# Mutating a nanobody against a DNA polymerase beta domain

The target is the DNA polymerase, beta domain protein region, from the Terrabacteria group.

Target sequence: MIEELLVEARQQLLDSELERILPLLEEEYAADAVYLFGSAATGDVHQWSDLDLVIIKETDQRFLDRIKDVIELVQPQVGMDIIVYTPQEFGRLSEERPFVREEILAKSKVLCAK

Starting nanobody, numbered sequentially along the chain: EVQLVESGGGLVQPGGSLRLSCTASGMSSHFKSLGWYRQAPGNQRELAATINVAGVTTYADSVKGRFTISRDKNTVYLQMNSLKPEDTAVYYCHLIESRYPRPDEHYWGQGTQVTVSS

Folding the sequences together gives this model.
Amino acid sequence: MIEELLVEARQQLLDSELERILPLLEEEYAADAVYLFGSAATGDVHQWSDLDLVIIKETDQRFLDRIKDVIELVQPQVGMDIIVYTPQEFGRLSEERPFVREEILAKSKVLCAK
Amino acid sequence: EVQLVESGGGLVQPGGSLRLSCTASGMSSHFKSLGWYRQAPGNQRELAATINVAGVTTYADSVKGRFTISRDKNTVYLQMNSLKPEDTAVYYCHLIESRYPRPDEHYWGQGTQVTVSS
């Protein structure tokens, strides 16, 4: 009972955070796509679940500068892991890591795409 | 309402080419993959090619090197080269859209016939 209420509260918090940040990622950051991974994507939310995001964006920025820009833009209110790949980098990752492509990315949710 | 409309099927001689297209009207920004399945007489429907939102393509082994999938917004194309009689099938456009937190939604077109025969 108490654990179920904590999980539901966490789910609502994660949903509210996604609702808050998606317009920022779509409109201001102009992401090409946003993927949700991890327990939030599979529905296995527990009271400590975080948001795991992969953002696809064409950019010449260095890897860590992309992440810094996203963090500064969205100002996370929950635990959040953010990675930004270009389309080419993501394509290479998917090819080089079959389990990522077939098991992890296949189970992701696409929160927005162009 | 999501609707998938295929075109470009037809009769072609072995070694020939066809280009299929599918327009997904009502497709949302939540699409996960768009592509083609095919069903030959007497067989189960099987994957031919898909492309995801990041442009990552997947092909059945039987068509790899001969078929090329591409996407322009809500329209997907399948360029089919070096066609063989074994490619004879009804080709169905297929769309997967993510639903958060619910299960993904699947949409199918009506199909377009491809016949490879001399």

Every structure and every change in binding described here is computed, not measured.

## Round 1: Y100->S

Serine replaces the nanobody's CDR3 residue Y100, which hydrogen-bonds to target Q11 and D15 and rests against D15, L18, L36 and L111.

For this variant, predicted affinity declines sharply. No reliable binding mode emerges, probably because serine keeps a hydroxyl but lacks the ring's reach and nonpolar surface. The starting design remains the current lead.

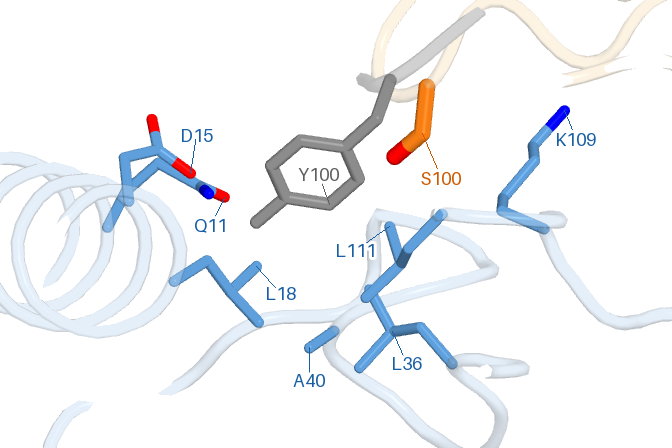
Y100->S, with the old side chain gray, the new one orange, and target residues including Q11, D15, L18 and L111 blue. The close-ups each come from a single predicted structure, whose polar contacts are dashed; the discussion ignores those that don't recur across predictions.

## Round 2: N52->S + V56->L

In CDR2, N52 grazes target Y35, while V56 leans on target S94.

The variant behaves as an improved binder in the model and becomes the current lead. S52 still only brushes Y35, but L56 reaches target R101 and L105 as well as S94. Nanobody A54 now meets Y35, and nanobody T57 and T58 hydrogen-bond to R101. Leucine's longer reach plausibly helps, though neither mutation is tested alone.

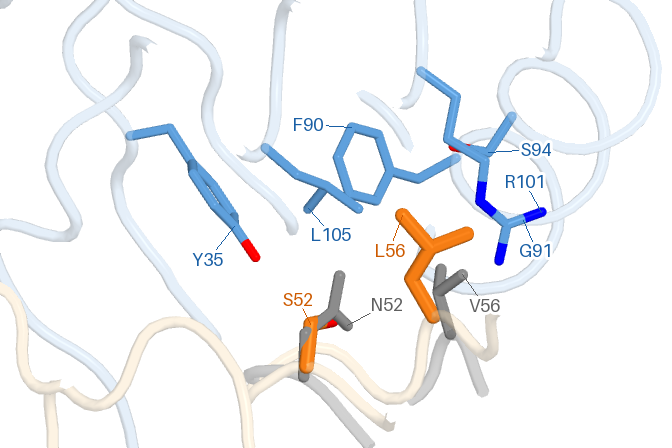
N52->S + V56->L beside target Y35, S94, R101 and L105.

## Round 3: Y100->I + D104->T

These mutations replace the tyrosine bonded to target Q11 and D15 and the aspartate that forms a salt bridge with target K109.

Modeling suggests that the binder loses much of its affinity, with no dependable placement. Isoleucine is nonpolar but cannot supply tyrosine's hydrogen bonds, and threonine has no charge, so either could be responsible.

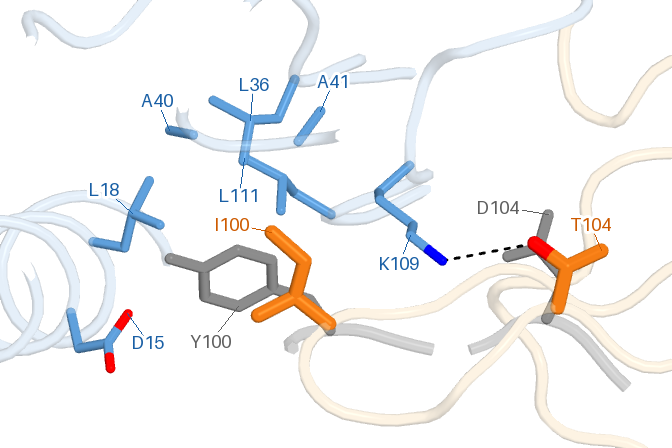
Y100->I + D104->T near target D15, L18, L36 and K109.

## Round 4: A54->L

In CDR2, the small A54 sits against the rings of target Y35 and F90.

With leucine here, computed affinity falls steeply, and the complex becomes uncertain. Leucine usually suits aromatic neighbors, so the likely problem is too little room.

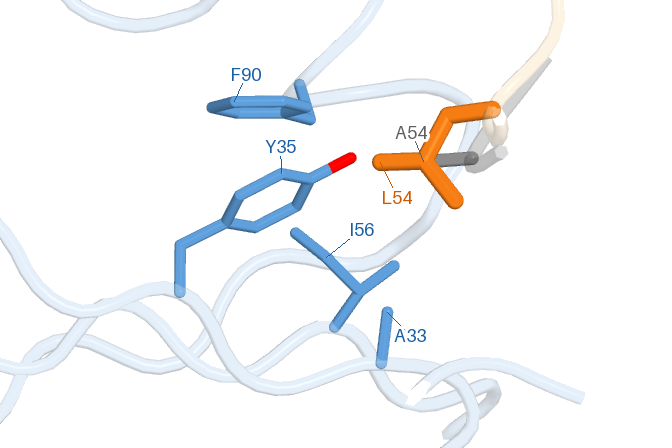
A54->L among target A33, Y35, I56 and F90.

## Round 5: A54->V + R99->G + Y100->D + D104->N

Alongside A54, which meets target Y35 and F90, three CDR3 residues change. Y100 lies against target D15 and nearby leucines, while the R99 backbone and D104 side chain engage target K109.

The variant is predicted to be a severely compromised binder, without a trustworthy pose. Aspartate at 100 could repel target D15, but its effect cannot be separated from the others.

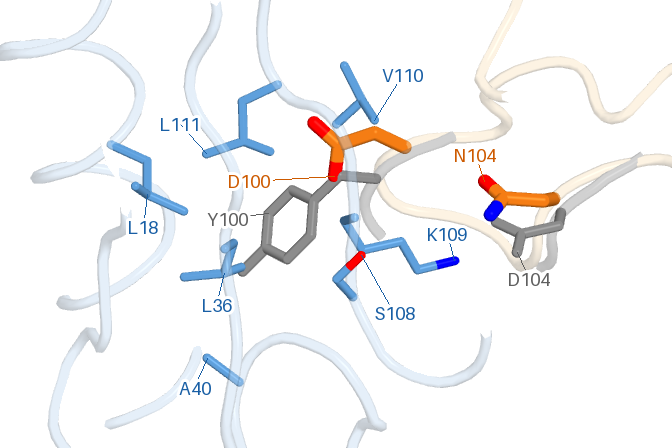
Y100->D + D104->N overlaid on the earlier pose, near target L18, L36 and K109.

## Round 6: H30->L + K32->R + S98->G + P103->S

In CDR1, H30 skims target V110, L111 and C112, and K32 bonds to the target backbone at L105 and S108. In CDR3, S98 bonds to the backbone of target V110, and P103 grazes target K109.

Modeling points to a large loss of affinity and leaves the nanobody's position unresolved. Arginine may fit poorly where lysine sits, and adding glycine while removing proline may loosen CDR3.

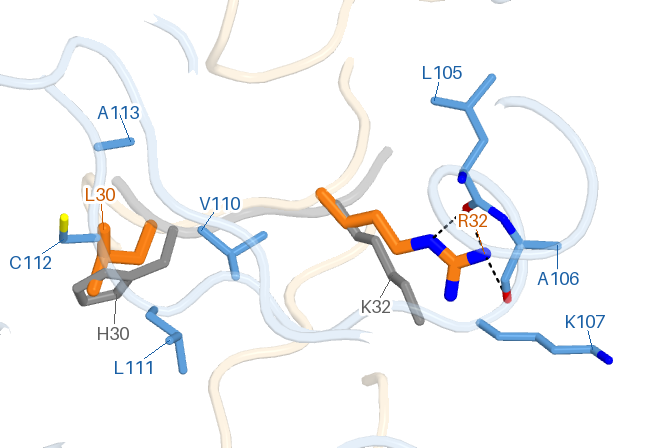
H30->L + K32->R beside target L105, A106, V110 and L111.

## Round 7: R102->W

CDR3 residue R102 hydrogen-bonds to target K109 through its own backbone.

For the tryptophan variant, predicted affinity declines. W102 keeps that bond, but the one from nanobody R99 to K109 disappears. The bulky ring may shift the loop, although the contacts do not establish a cause.

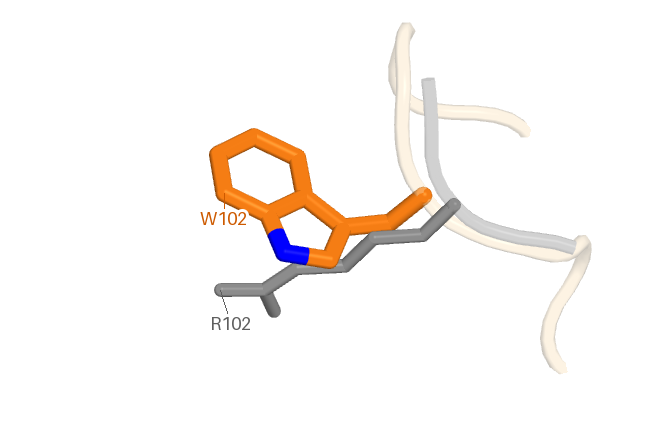
R102->W, with no target residue close enough to be drawn.

## Round 8: H30->N + K32->G + S98->T + Y100->N

H30 lightly touches the target strand around L111, K32 and S98 bond to target backbone, and Y100 bonds to target Q11 and D15.

This variant behaves as a far weaker binder in the model, with no convincing docked arrangement. Losing both the lysine's amine and the tyrosine's ring is a plausible cause, and could mask the effects of the other mutations.

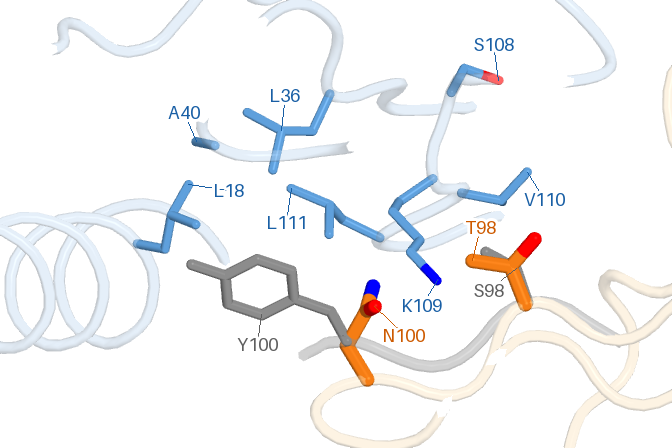
S98->T + Y100->N overlaid on the earlier pose, near target L36, V110 and L111.

## Round 9: A54->T + L56->P + S98->A + R99->I

A54 contacts target Y35 and F90, and L56 contacts target S94, R101 and L105. S98 and R99 hydrogen-bond to target V110 and K109, respectively.

The calculations suggest a steep loss of affinity and give no clear pose. Proline may distort CDR2, threonine may crowd position 54, and alanine removes the hydroxyl at 98.

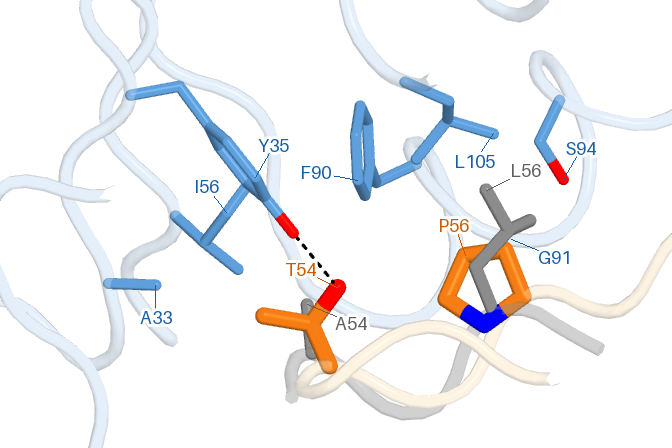
A54->T + L56->P near target Y35, F90, S94 and L105.

## Round 10: H30->R + K32->R + A54->F + T58->N

H30 and K32 lie by target V110, A54 rests on target Y35 and F90, and T58 hydrogen-bonds to target R101.

Expected affinity drops heavily, and the new contacts cannot be assigned reliably. Three side chains grow at once, so crowding is a reasonable guess, consistent with A54->L.

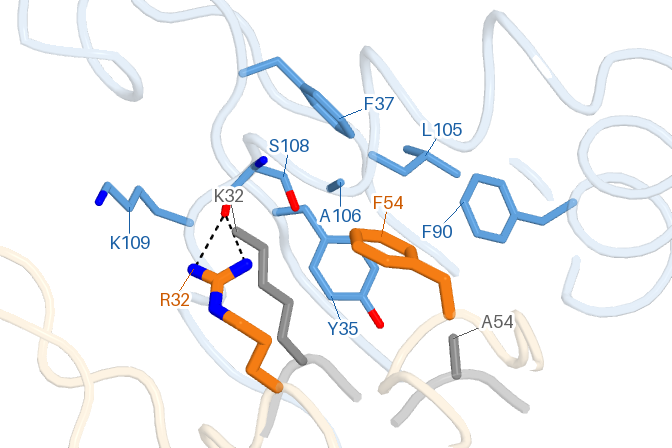
K32->R + A54->F near target Y35, F90, L105 and S108.

## Round 11: A54->V + S98->Q + Y100->K + P103->E

A54 faces target Y35 and F90, S98 bonds to target V110, Y100 covers target L18, L36 and L111, and P103 brushes target K109.

The variant is modeled as a much poorer binder with no settled orientation. Lysine could in principle pair with target D15, but probably cannot replace a ring against the leucines. The other mutations may also contribute.

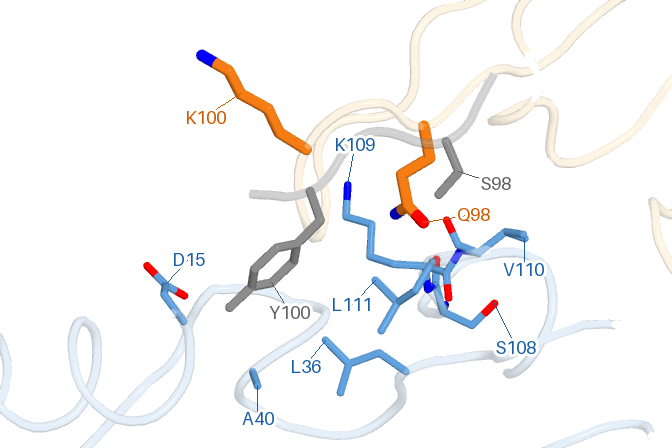
S98->Q + Y100->K overlaid on the earlier pose, near target D15, L36 and V110.

## Round 12: H30->N

In the current lead, still the design from round 2, H30 makes only glancing contact with target V110, L111 and C112.

Modeling suggests that the binder gains affinity, and this variant becomes the current lead. N30 nestles against V110 and hydrogen-bonds to the target backbone at L111 and A113. Its compact amide, both donor and acceptor, appears well matched to this strand. The same mutation was present in round 8, where its companions presumably outweighed any benefit.

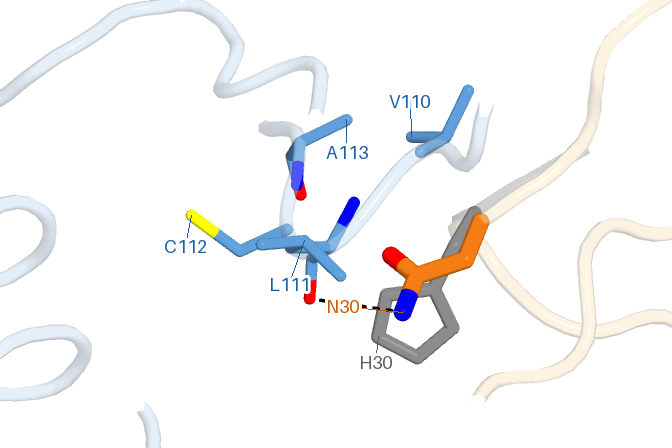
H30->N beside target V110, L111, C112 and A113.

## Round 13: S29->G + V53->P + R102->Y + H106->D

S29 grazes target A113, V53 rests on target V110 and A113, and the R102 backbone bonds to target K109. H106, in CDR3, has no lasting target contact.

Predicted affinity improves, and all four mutations enter the current lead. P53 adds contact with target Y35, while nanobody N30 gains a bond to the V110 backbone and packing against target C112 and A113. Y102 keeps its backbone bond, and G29 and D106 make no steady contact.

Proline may brace CDR2, but no mutation can be credited alone. Nanobody R99 loses its bond as in round 7, so that bond seems dispensable.

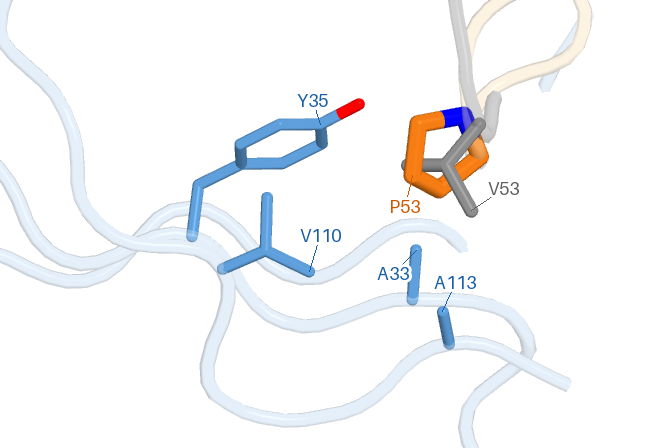
V53->P among target A33, Y35, V110 and A113.

## Round 14: F31->E

In CDR1, F31 lies against target A113.

The glutamate variant behaves as a greatly weakened binder in the model. The nanobody adopts a different pose, in which E31 has no stable target contact. A charge probably suits this nonpolar contact poorly, and the ring may also support the loop's shape.

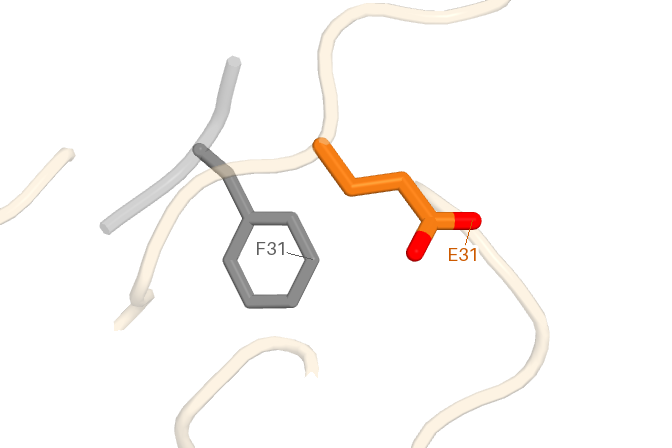
F31->E, with the old binder overlaid on the new pose and no target residue close enough to be drawn.

## Round 15: N30->H + L56->E

N30 bonds to the target backbone at V110, L111 and A113, while L56 now lies on target F90, G91 and S94.

Modeling indicates that the binder loses affinity. H30 still touches the strand but keeps only the bond to L111, and E56 trades leucine's packing for a hydrogen bond to S94. Round 12 implicates the histidine, and glutamate may add to the cost.

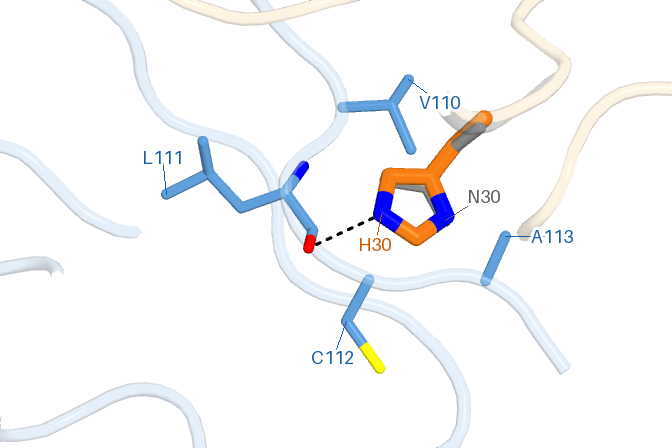
N30->H beside target V110, L111, C112 and A113.

## Round 16: G29->S + S52->N + L56->V + Y102->R

These mutations restore starting residues. G29 has no steady partner, S52 brushes target Y35, L56 covers target F90, G91 and S94, and the Y102 backbone bonds to target K109.

Computed affinity declines sharply, with no credible pose, so the current lead stands. Undoing round 2 may explain part of this. The starting design docks with these same residues, which suggests that their effect depends on the surrounding sequence.

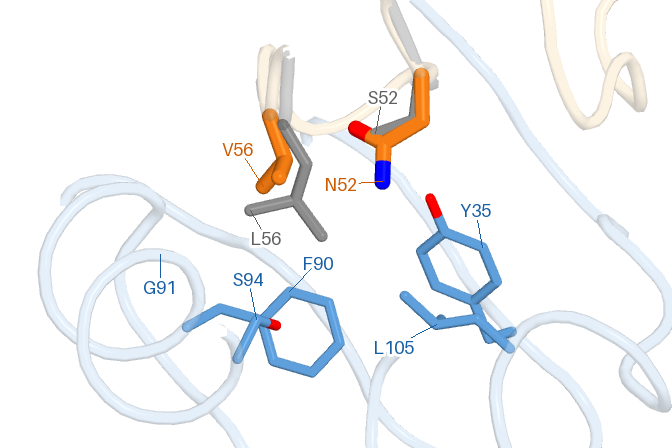
S52->N + L56->V overlaid on the earlier pose, near target Y35, F90 and S94.

## What this target wants from a binder

The best design comes from round 13 and is predicted to bind far better than the start. It carries S29->G + H30->N + N52->S + V53->P + V56->L + R102->Y + H106->D.

Final sequence: EVQLVESGGGLVQPGGSLRLSCTASGMSGNFKSLGWYRQAPGNQRELAATISPAGLTTYADSVKGRFTISRDKNTVYLQMNSLKPEDTAVYYCHLIESRYPYPDEDYWGQGTQVTVSS

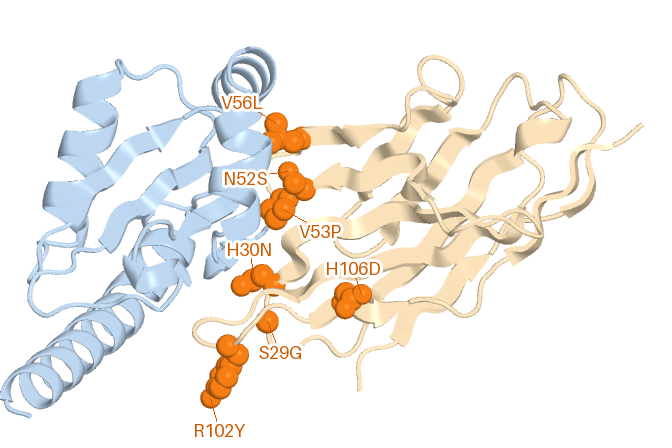
The final complex, with the target pale blue, the nanobody pale orange and side chains that differ from the start as orange spheres.

The predictions favor polar side chains that bond to the target backbone between L105 and A113. Nanobody N30, K32 and S98 do this, with asparagine at 30 the only gain shown in isolation. Nanobody D104 adds a negative charge opposite target K109.

They also favor closely fitted nonpolar contacts: tyrosine at 100 to span the target's leucines and its polar Q11 and D15, phenylalanine at 31, and a small alanine at 54. Nanobody P53 and L56 extend this packing, though each is supported only in combination.

The clearest changes to avoid are shrinking Y100 to serine, enlarging A54 to leucine and replacing F31 with glutamate. Every variant that alters position 54 or 100 is predicted to bind far worse.